# Substitutions in a nanobody against (2Z,6E)-farnesyl diphosphate synthase

The target is (2Z,6E)-farnesyl diphosphate synthase from Euryarchaeota.

Target sequence: MIYRFYEKILLRDLRTLPEHVCFMITEQDMLDAPGNLALAAQWCRDLGIKSATFHISTADPARLERCLPRIREVASIARLTLHYRDEKEVSGEGMDVTVAIGKSGREEIAGCVRRMAEDGVDPESVDEDLLESYLTFKYEPDLVIKTGGDHLTDFLIWQSVYSELFFLDVNWALLRKVDFLRALRDFQSRARRFGK

Starting nanobody, numbered sequentially: QVQLQESGGGLVQAGSSLRLACAATGSTRIASLMGWYRQAPGKQRGMVAIIFINGVAIYADSVKGRFTISRDNAKNTVYLQMNSLKPEDTATYYCHASFRRRVRGRRESDKYWGQGTQVTVSS

The two are predicted to dock like this:
């Protein structure tokens, strides 16, 4: 009840929203609150955010197989792209939502260097353009909402070179709409300082 | 104004080690790429090692296994640990930094160079 009143105040004061939001959560977060991914996607859609990405870190993607039906529910409200193991599926229509289940971004980015070597790329010719051409994810988030400590998945650190990324810590299982709106308010305040 | 301040060069005997450091100042942004290039008299400047913001490092074949590049993103600083130095490593070593950004939808890199630090390896 009190949160709905506060939500209305926060909504009234929001004037600048991120275009692209990334949620970084763990296997345990997904298992503890499997419905929260679809809720967060719905919050983003209802606010008119252009796209959202959910990265779920796990040592073994098979452990999240039982969560796939809950992830696929997003297709009822958005255009879902799901990366699971070495497969990609696309379903639904509307706001772009990407869900990526996998190992750390550092391992994926290091794989880019190995693929360059396998393709015979001269090490002395490697630059930022060439590295980018080998990246699997080219998504550029404005706001990153994460759980856990400061150990960031490395698959987004490259994208941070294009804009200031705002990192906000949350407790995924306890995340409510008011907490998300508060994160957006904080983004708005900090983005104004950087001229966004 | 981005400025690159190199340190750590000098005169050493073959087989010795040196550690170069270079800090990028004058920017609140973290360099997307930092690295070291070297130029010996009468030769073109060549890549020694580069390291991306995520820690991925690329080395010239001539230094693999002897040199190690690293960076501290919080300090916008790059380091080159040079072990088992040879007379052919003698050169002016230049710090390089690149700041990647988007300008009018295009992806661009603003590139900066240090003034250079001399490394001389004698037998």
């Amino acid at each position: 009840m009190i949160y709905r009143f506060y939500e209305k105040i926060l909504l009234r004061d929001l004037r600048t929203l991120p275009e692209h939001v990334c949620f970084m959560i763990t296997e345990q977060d997904m298992l503890d609150a499997p419905g929260n991914l679809a809720l967060a996607a719905q919050w983003c859609r209802d606010l008119g955010i252009k796209s959202a990405t959910f990265h779920i870190s796990t040592a073994d993607p098979a452990r999240l197989e039982r969560c796939l039906p809950r992830i696929r529910e997003v297709a009822s409200i958005a255009r879902l792209t799901l990366h699971y193991r070495d497969e990609k599926e696309v379903s639904g229509e509307g706001m772009d939502v990407t869900v990526a289940i996998g190992k750390s971004g550092r391992e994926e980015i290091a794989g880019c260097v190995r693929r360059m070597a396998e393709d015979g790329v001269d090490p002395e010719s490697v630059d930022e353009d060439l590295l980018e051409s080998y990246l699997t994810f080219k998504y550029e988030p404005d706001l990153v909402i994460k759980t856990g400590g400061d150990h960031l998945t490395d698959f987004l650190i490259w994208q941070s070179v294009y804009s200031e990324l705002f990192f906000l810590d949350v407790n995924w299982a306890l995340l409510r709409k008011v907490d998300f709106l508060r994160a957006l308010r904080d983004f708005q305040s900090r983005a104004r300082r950087f001229g966004k | 104004q981005v400025q690159l301040q190199e340190s750590g060069g000098g005169l050493v005997q073959a087989g010795s080690s040196l550690r170069l450091a270079c800090a990028a100042t004058g920017s609140t942004r973290i360099a997307s790429l930092m690295g070291w290039y070297r130029q010996a008299p009468g030769k073109q400047r060549g890549m020694v090692a580069i390291i991306f913001i995520n820690g991925v490092a690329i080395y010239a074949d001539s230094v693999k296994g002897r040199f190690t590049i690293s960076r501290d993103n919080a300090k916008n600083t790059v380091y080159l640990q040079m072990n088992s130095l040879k007379p052919e490593d003698t050169a002016t070593y230049y710090c390089h930094a690149s700041f990647r950004r988007r300008v009018r939808g295009r992806r661009e890199s603003d590139k900066y160079w240090g003034q250079g630090t001399q490394v001389t390896v004698s037998s």

All structures and binding effects described here are predicted by computation rather than measured.

## I58→M, R100→L, R107→A

In the nanobody's CDR2, I58 rests against target P123 and V126. In CDR3, R100 forms salt bridges with target D129 and E132, and R107 with E132 and E140. The variant ranks far worse than its parent, the starting design. No reliable pose emerges; removing positive charge from an acidic surface is a plausible cause.

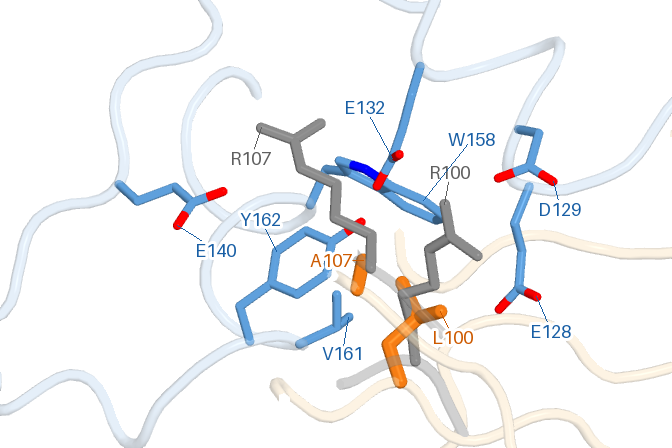
R100→L and R107→A, laid onto the parent's pose near target E128, D129, E132 and E140, with old side chains gray, new ones orange and target residues blue. Only one of the repeated predictions is pictured each time, with dashes for its possible hydrogen bonds; the text follows the consensus of the predictions, so the two can differ.

## Y59→E

Y59 in CDR2 only grazes target P123. The substitution is predicted to diminish binding. Glutamate makes no steady contact, and nanobody F52 loses target V126, D127 and E128, suggesting an indirect effect on how CDR2 sits.

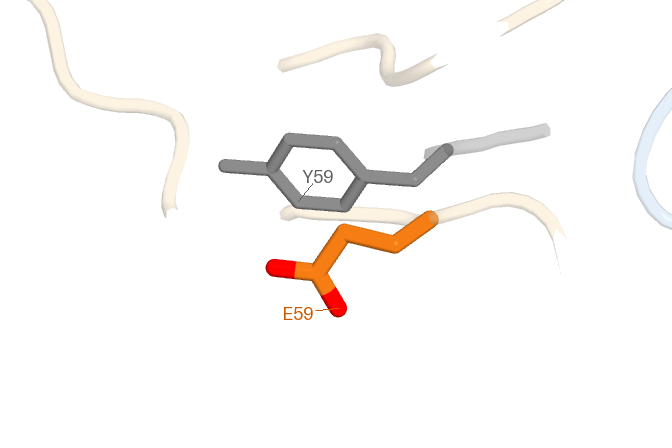
Y59→E, with no target residue close enough to draw.

## S109→T

S109 in CDR3 hydrogen-bonds to target E128. With threonine, the nanobody is predicted to bind worse. The bond disappears and the pose shifts, perhaps because the added methyl group fits poorly in this parent.

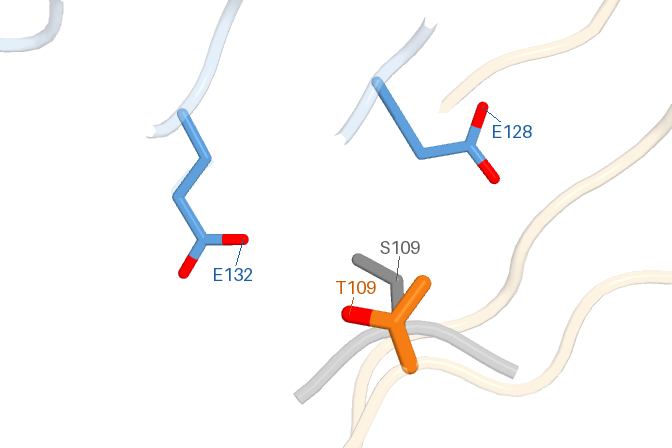
S109→T near target E128 and E132, with the parent laid onto the new pose.

## L33→I

L33 in CDR1 lies against target E128. This variant ranks better and becomes the parent. Isoleucine reaches target D127 as well, while framework M47 gains a backbone hydrogen bond to target E124 and nanobody I50 meets target V126. The differently branched side chain may seat the neighboring residues more favorably.

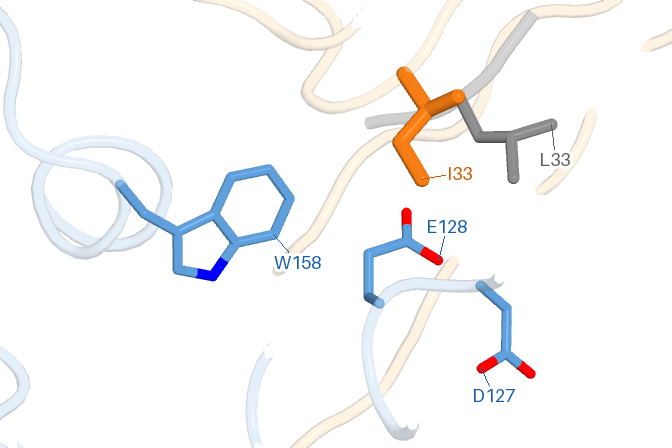
L33→I near target D127, E128 and W158.

## R29→T, I30→P, S32→N

In CDR1, R29 brushes target V161, Y162 and E164, and I30 brushes L152. S32 hydrogen-bonds to target E128 and contacts W158 and V161. Predicted binding is much worse. N32 retains only target W158, and nanobody R100 loses its hydrogen bond to target Y162. Proline may distort the loop, but no substitution is isolated.

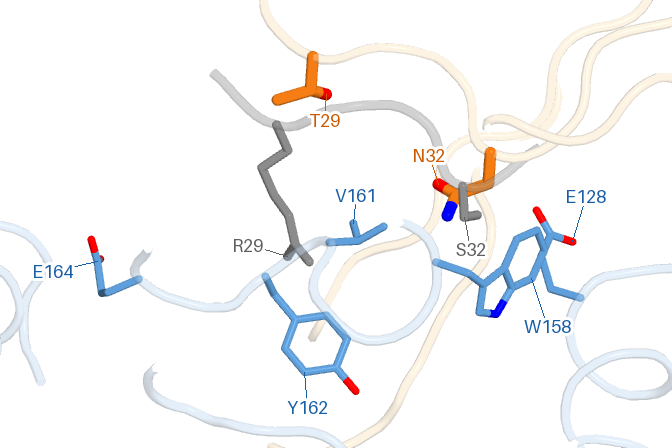
S32→N and R29→T near target E128, W158, V161 and Y162.

## S98→H

S98 in CDR3 also hydrogen-bonds to target E128. Histidine is predicted to diminish binding sharply. It keeps the bond and adds packing against E128, so the contacts do not explain the result. The ring may be too bulky here.

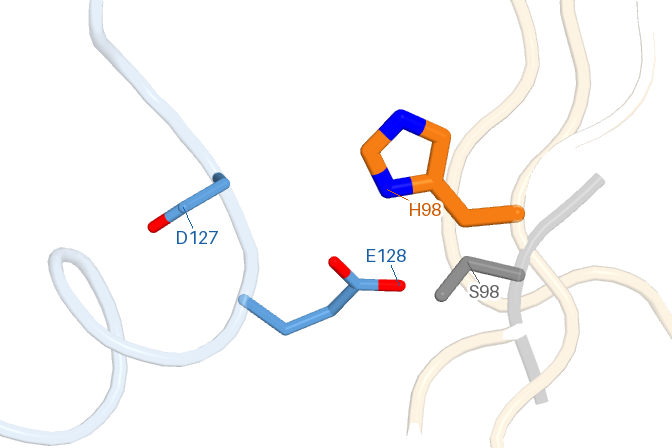
S98→H near target D127 and E128.

## T28→D, R29→E, R100→M

In CDR1, T28 lightly contacts target F194, and R29 skims V161, Y162 and E164. Nanobody R100 pairs with target D129 and E132 and hydrogen-bonds to Y162. The combination ranks far worse and cannot be placed reliably. Each substitution makes the nanobody more negative, which probably suits this acidic site poorly.

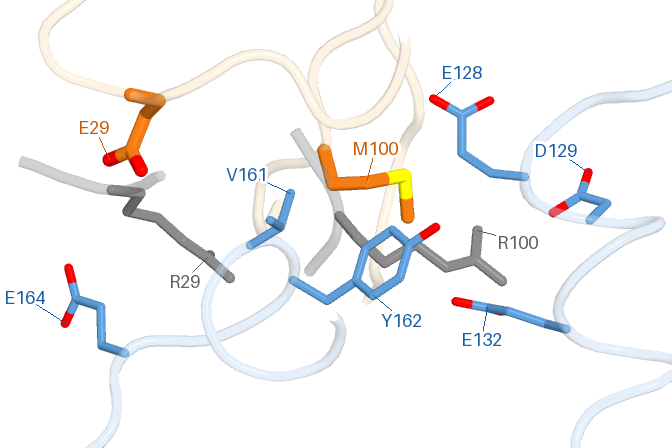
R100→M and R29→E near target D129, E132, Y162 and E164.

## S32→D, N54→V, A57→P

Nanobody S32 hydrogen-bonds to target E128. In CDR2, N54 bonds to the backbone of target G105 and contacts R106 and I109, while A57 has no steady partner. Together the substitutions are predicted to boost binding, and all three carry forward.

D32 touches only target W158, and P57 grazes V113. V54 lies against target R106 and I109, bonding to R106 through its own backbone. Nanobody I33 and R100 both gain contact with target W158, R100 also bonding to its backbone. Valine's fit against nonpolar I109 and closer packing around W158 may both contribute.

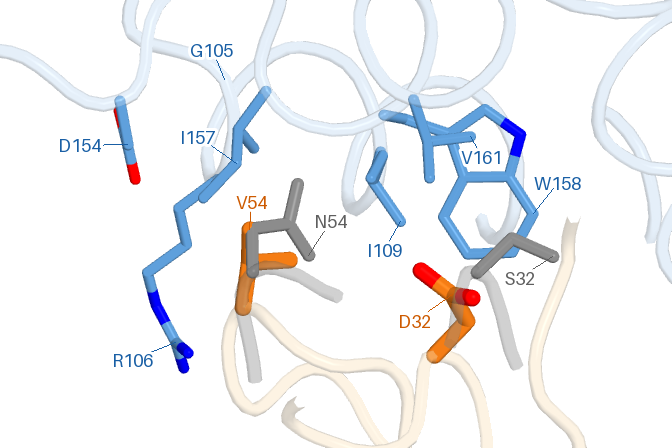
N54→V and S32→D near target G105, R106, I109 and W158.

## R100→L

Nanobody R100 now contacts target E128, W158, V161 and Y162, forms a salt bridge with E132 and bonds to the W158 backbone. The variant is predicted to bind much worse. Leucine keeps only the packing against E128 and W158. This isolated substitution suggests that the position needs arginine's reach and charged tip.

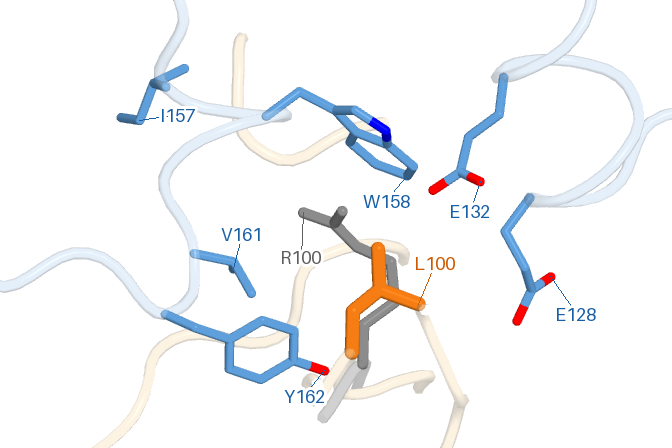
R100→L near target E128, E132, W158, V161 and Y162.

## G55→D, P57→R, R100→Y

In CDR2, the G55 backbone hydrogen-bonds to target R106, and P57 sits at the edge of V113. Nanobody R100 links target E132 and W158. This set ranks far worse, with no dependable pose. Tyrosine cannot replace the salt bridge, and the CDR2 substitutions may also alter the loop's shape.

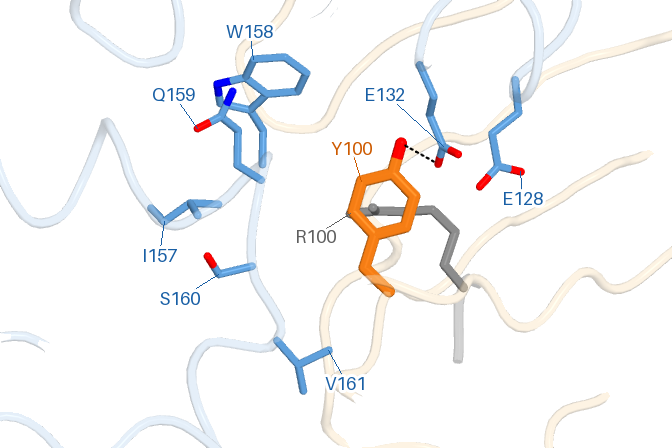
R100→Y near target E128, E132, W158 and V161.

## R29→F, D32→S, S109→T

Nanobody R29 grazes target V161, D32 rests on W158, and S109 bonds to E128. Compared with the parent, the variant is predicted to bind worse. F29 finds no steady partner. S32 regains its bond to target E128, but T109 makes none, and nanobody R100 loses target W158, which may outweigh the restored bond.

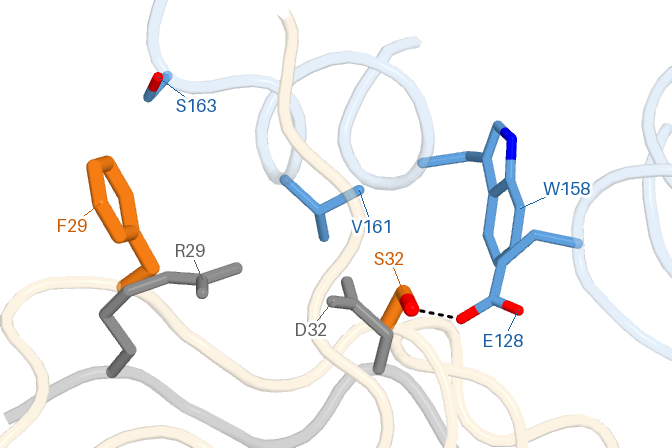
D32→S and R29→F near target E128, W158 and V161.

## F52→I, S98→T, R100→W

F52 in CDR2 sits against nonpolar target residues I109, L131 and W158. Nanobody S98 bonds to target E128, and R100 pairs with E132. These substitutions are predicted to diminish binding greatly, and the pose is uncertain. Losing arginine could be enough to account for this, so the other two cannot be judged separately.

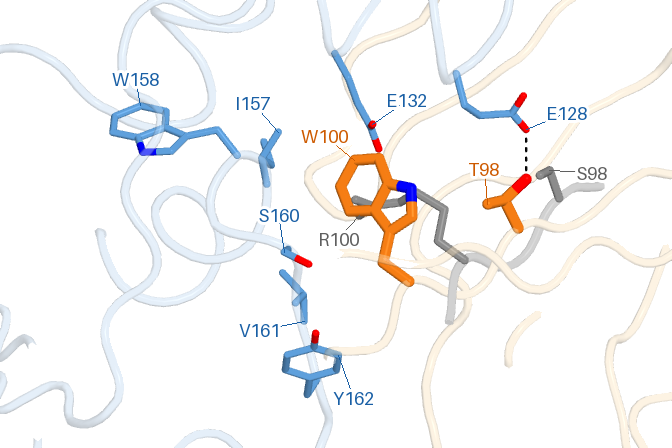
R100→W and S98→T near target E128, E132 and W158.

## R101→N, R107→K, S109→T

In CDR3, R101 has marginal contact with target Y162, R107 pairs with E132 and E140, and S109 bonds to E128. The variant ranks better and replaces the parent. N101 forms a backbone hydrogen bond to target Y162, K107 keeps the E140 salt bridge, and T109 loses the E128 bond. Since S109→T alone ranked worse in an earlier parent, the gain may come from the other two substitutions or from the changed context.

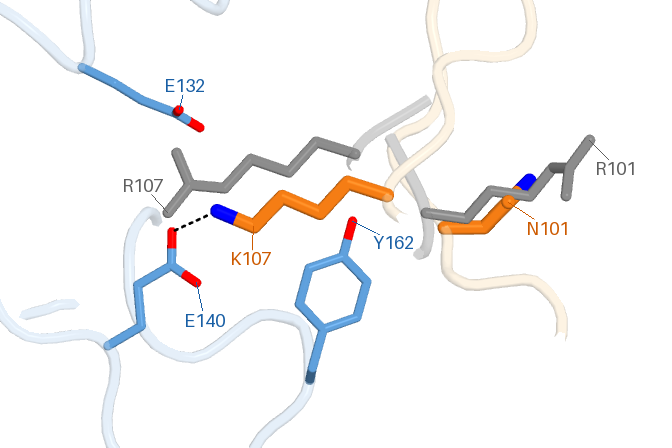
R107→K and R101→N near target E132, E140 and Y162.

## D32→S, V54→N, N101→R

Nanobody D32 contacts target W158, V54 lies against R106 and I109, and N101 bonds to Y162. Restoring all three starting residues gives a variant predicted to bind far worse. S32 and N54 recover their bonds to target E128 and G105. However, R101 makes no bond to target Y162, nanobody I33 loses target W158, and R100 loses its bond to the W158 backbone. The hold around W158 and Y162 appears to matter more than the recovered bonds.

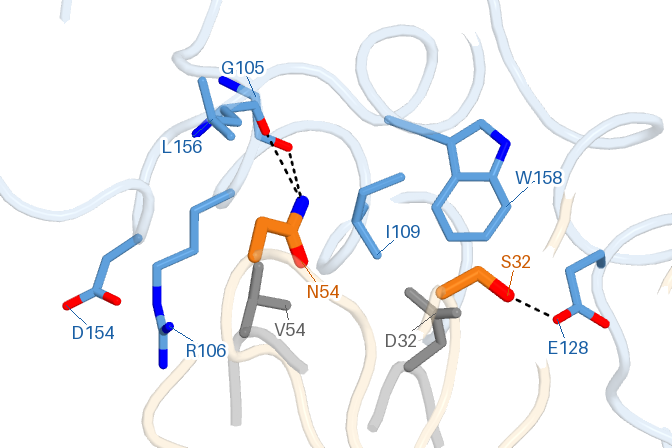
V54→N and D32→S near target G105, R106, I109, E128 and W158.

## I53→V, V54→N, R100→Y

In CDR2, I53 brushes target W158 and V54 contacts R106 and I109, while R100 in CDR3 pairs with E132. The variant ranks far worse and yields no trustworthy pose. Loss of R100 is again the likeliest cause, though the CDR2 substitutions may contribute.

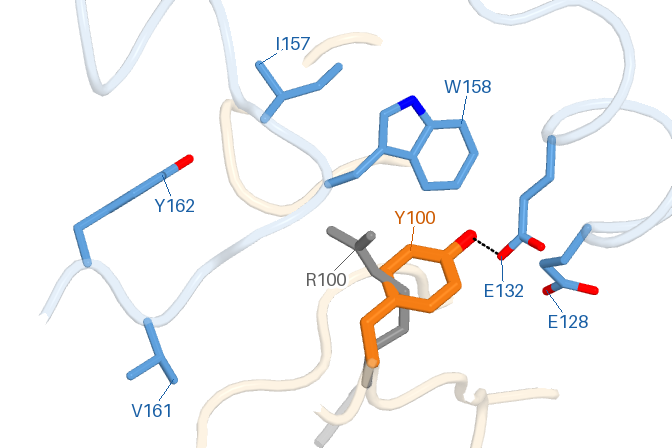
R100→Y near target E128, E132, W158 and Y162.

## The final design and what the target favors

The best design carries S32→D, L33→I, N54→V, A57→P, R101→N, R107→K and S109→T. It ranks far better than the start, and its interface is predicted with confidence.

Final sequence: QVQLQESGGGLVQAGSSLRLACAATGSTRIADIMGWYRQAPGKQRGMVAIIFIVGVPIYADSVKGRFTISRDNAKNTVYLQMNSLKPEDTATYYCHASFRNRVRGRKETDKYWGQGTQVTVSS

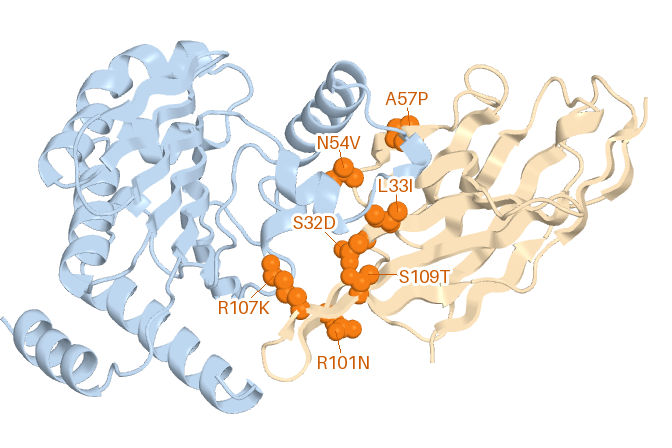
The final complex, with the target pale blue, the nanobody pale orange and side chains that differ from the start as orange spheres.

The predictions favor a nonpolar CDR2 face, with nanobody I50, F52, V54, V56 and I58 covering target I109, V113, P123, V126 and L131. Framework M47 extends this face to target P123 and E124. In CDR1, isoleucine is preferred to leucine at position 33, and together with D32 it lies against target W158. Support for D32, V54, P57, N101 and K107 comes only from combined substitutions.

In CDR3, the predictions favor arginine at 100, reaching target E132 and W158, and a small serine at 98 for target E128. Positive side chains at 102 and 107 pair with target E140, and the N101 backbone bonds to target Y162.

The changes to avoid are histidine at 98, glutamate at 59 and, above all, replacement of R100: every variant lacking that arginine ranks far worse.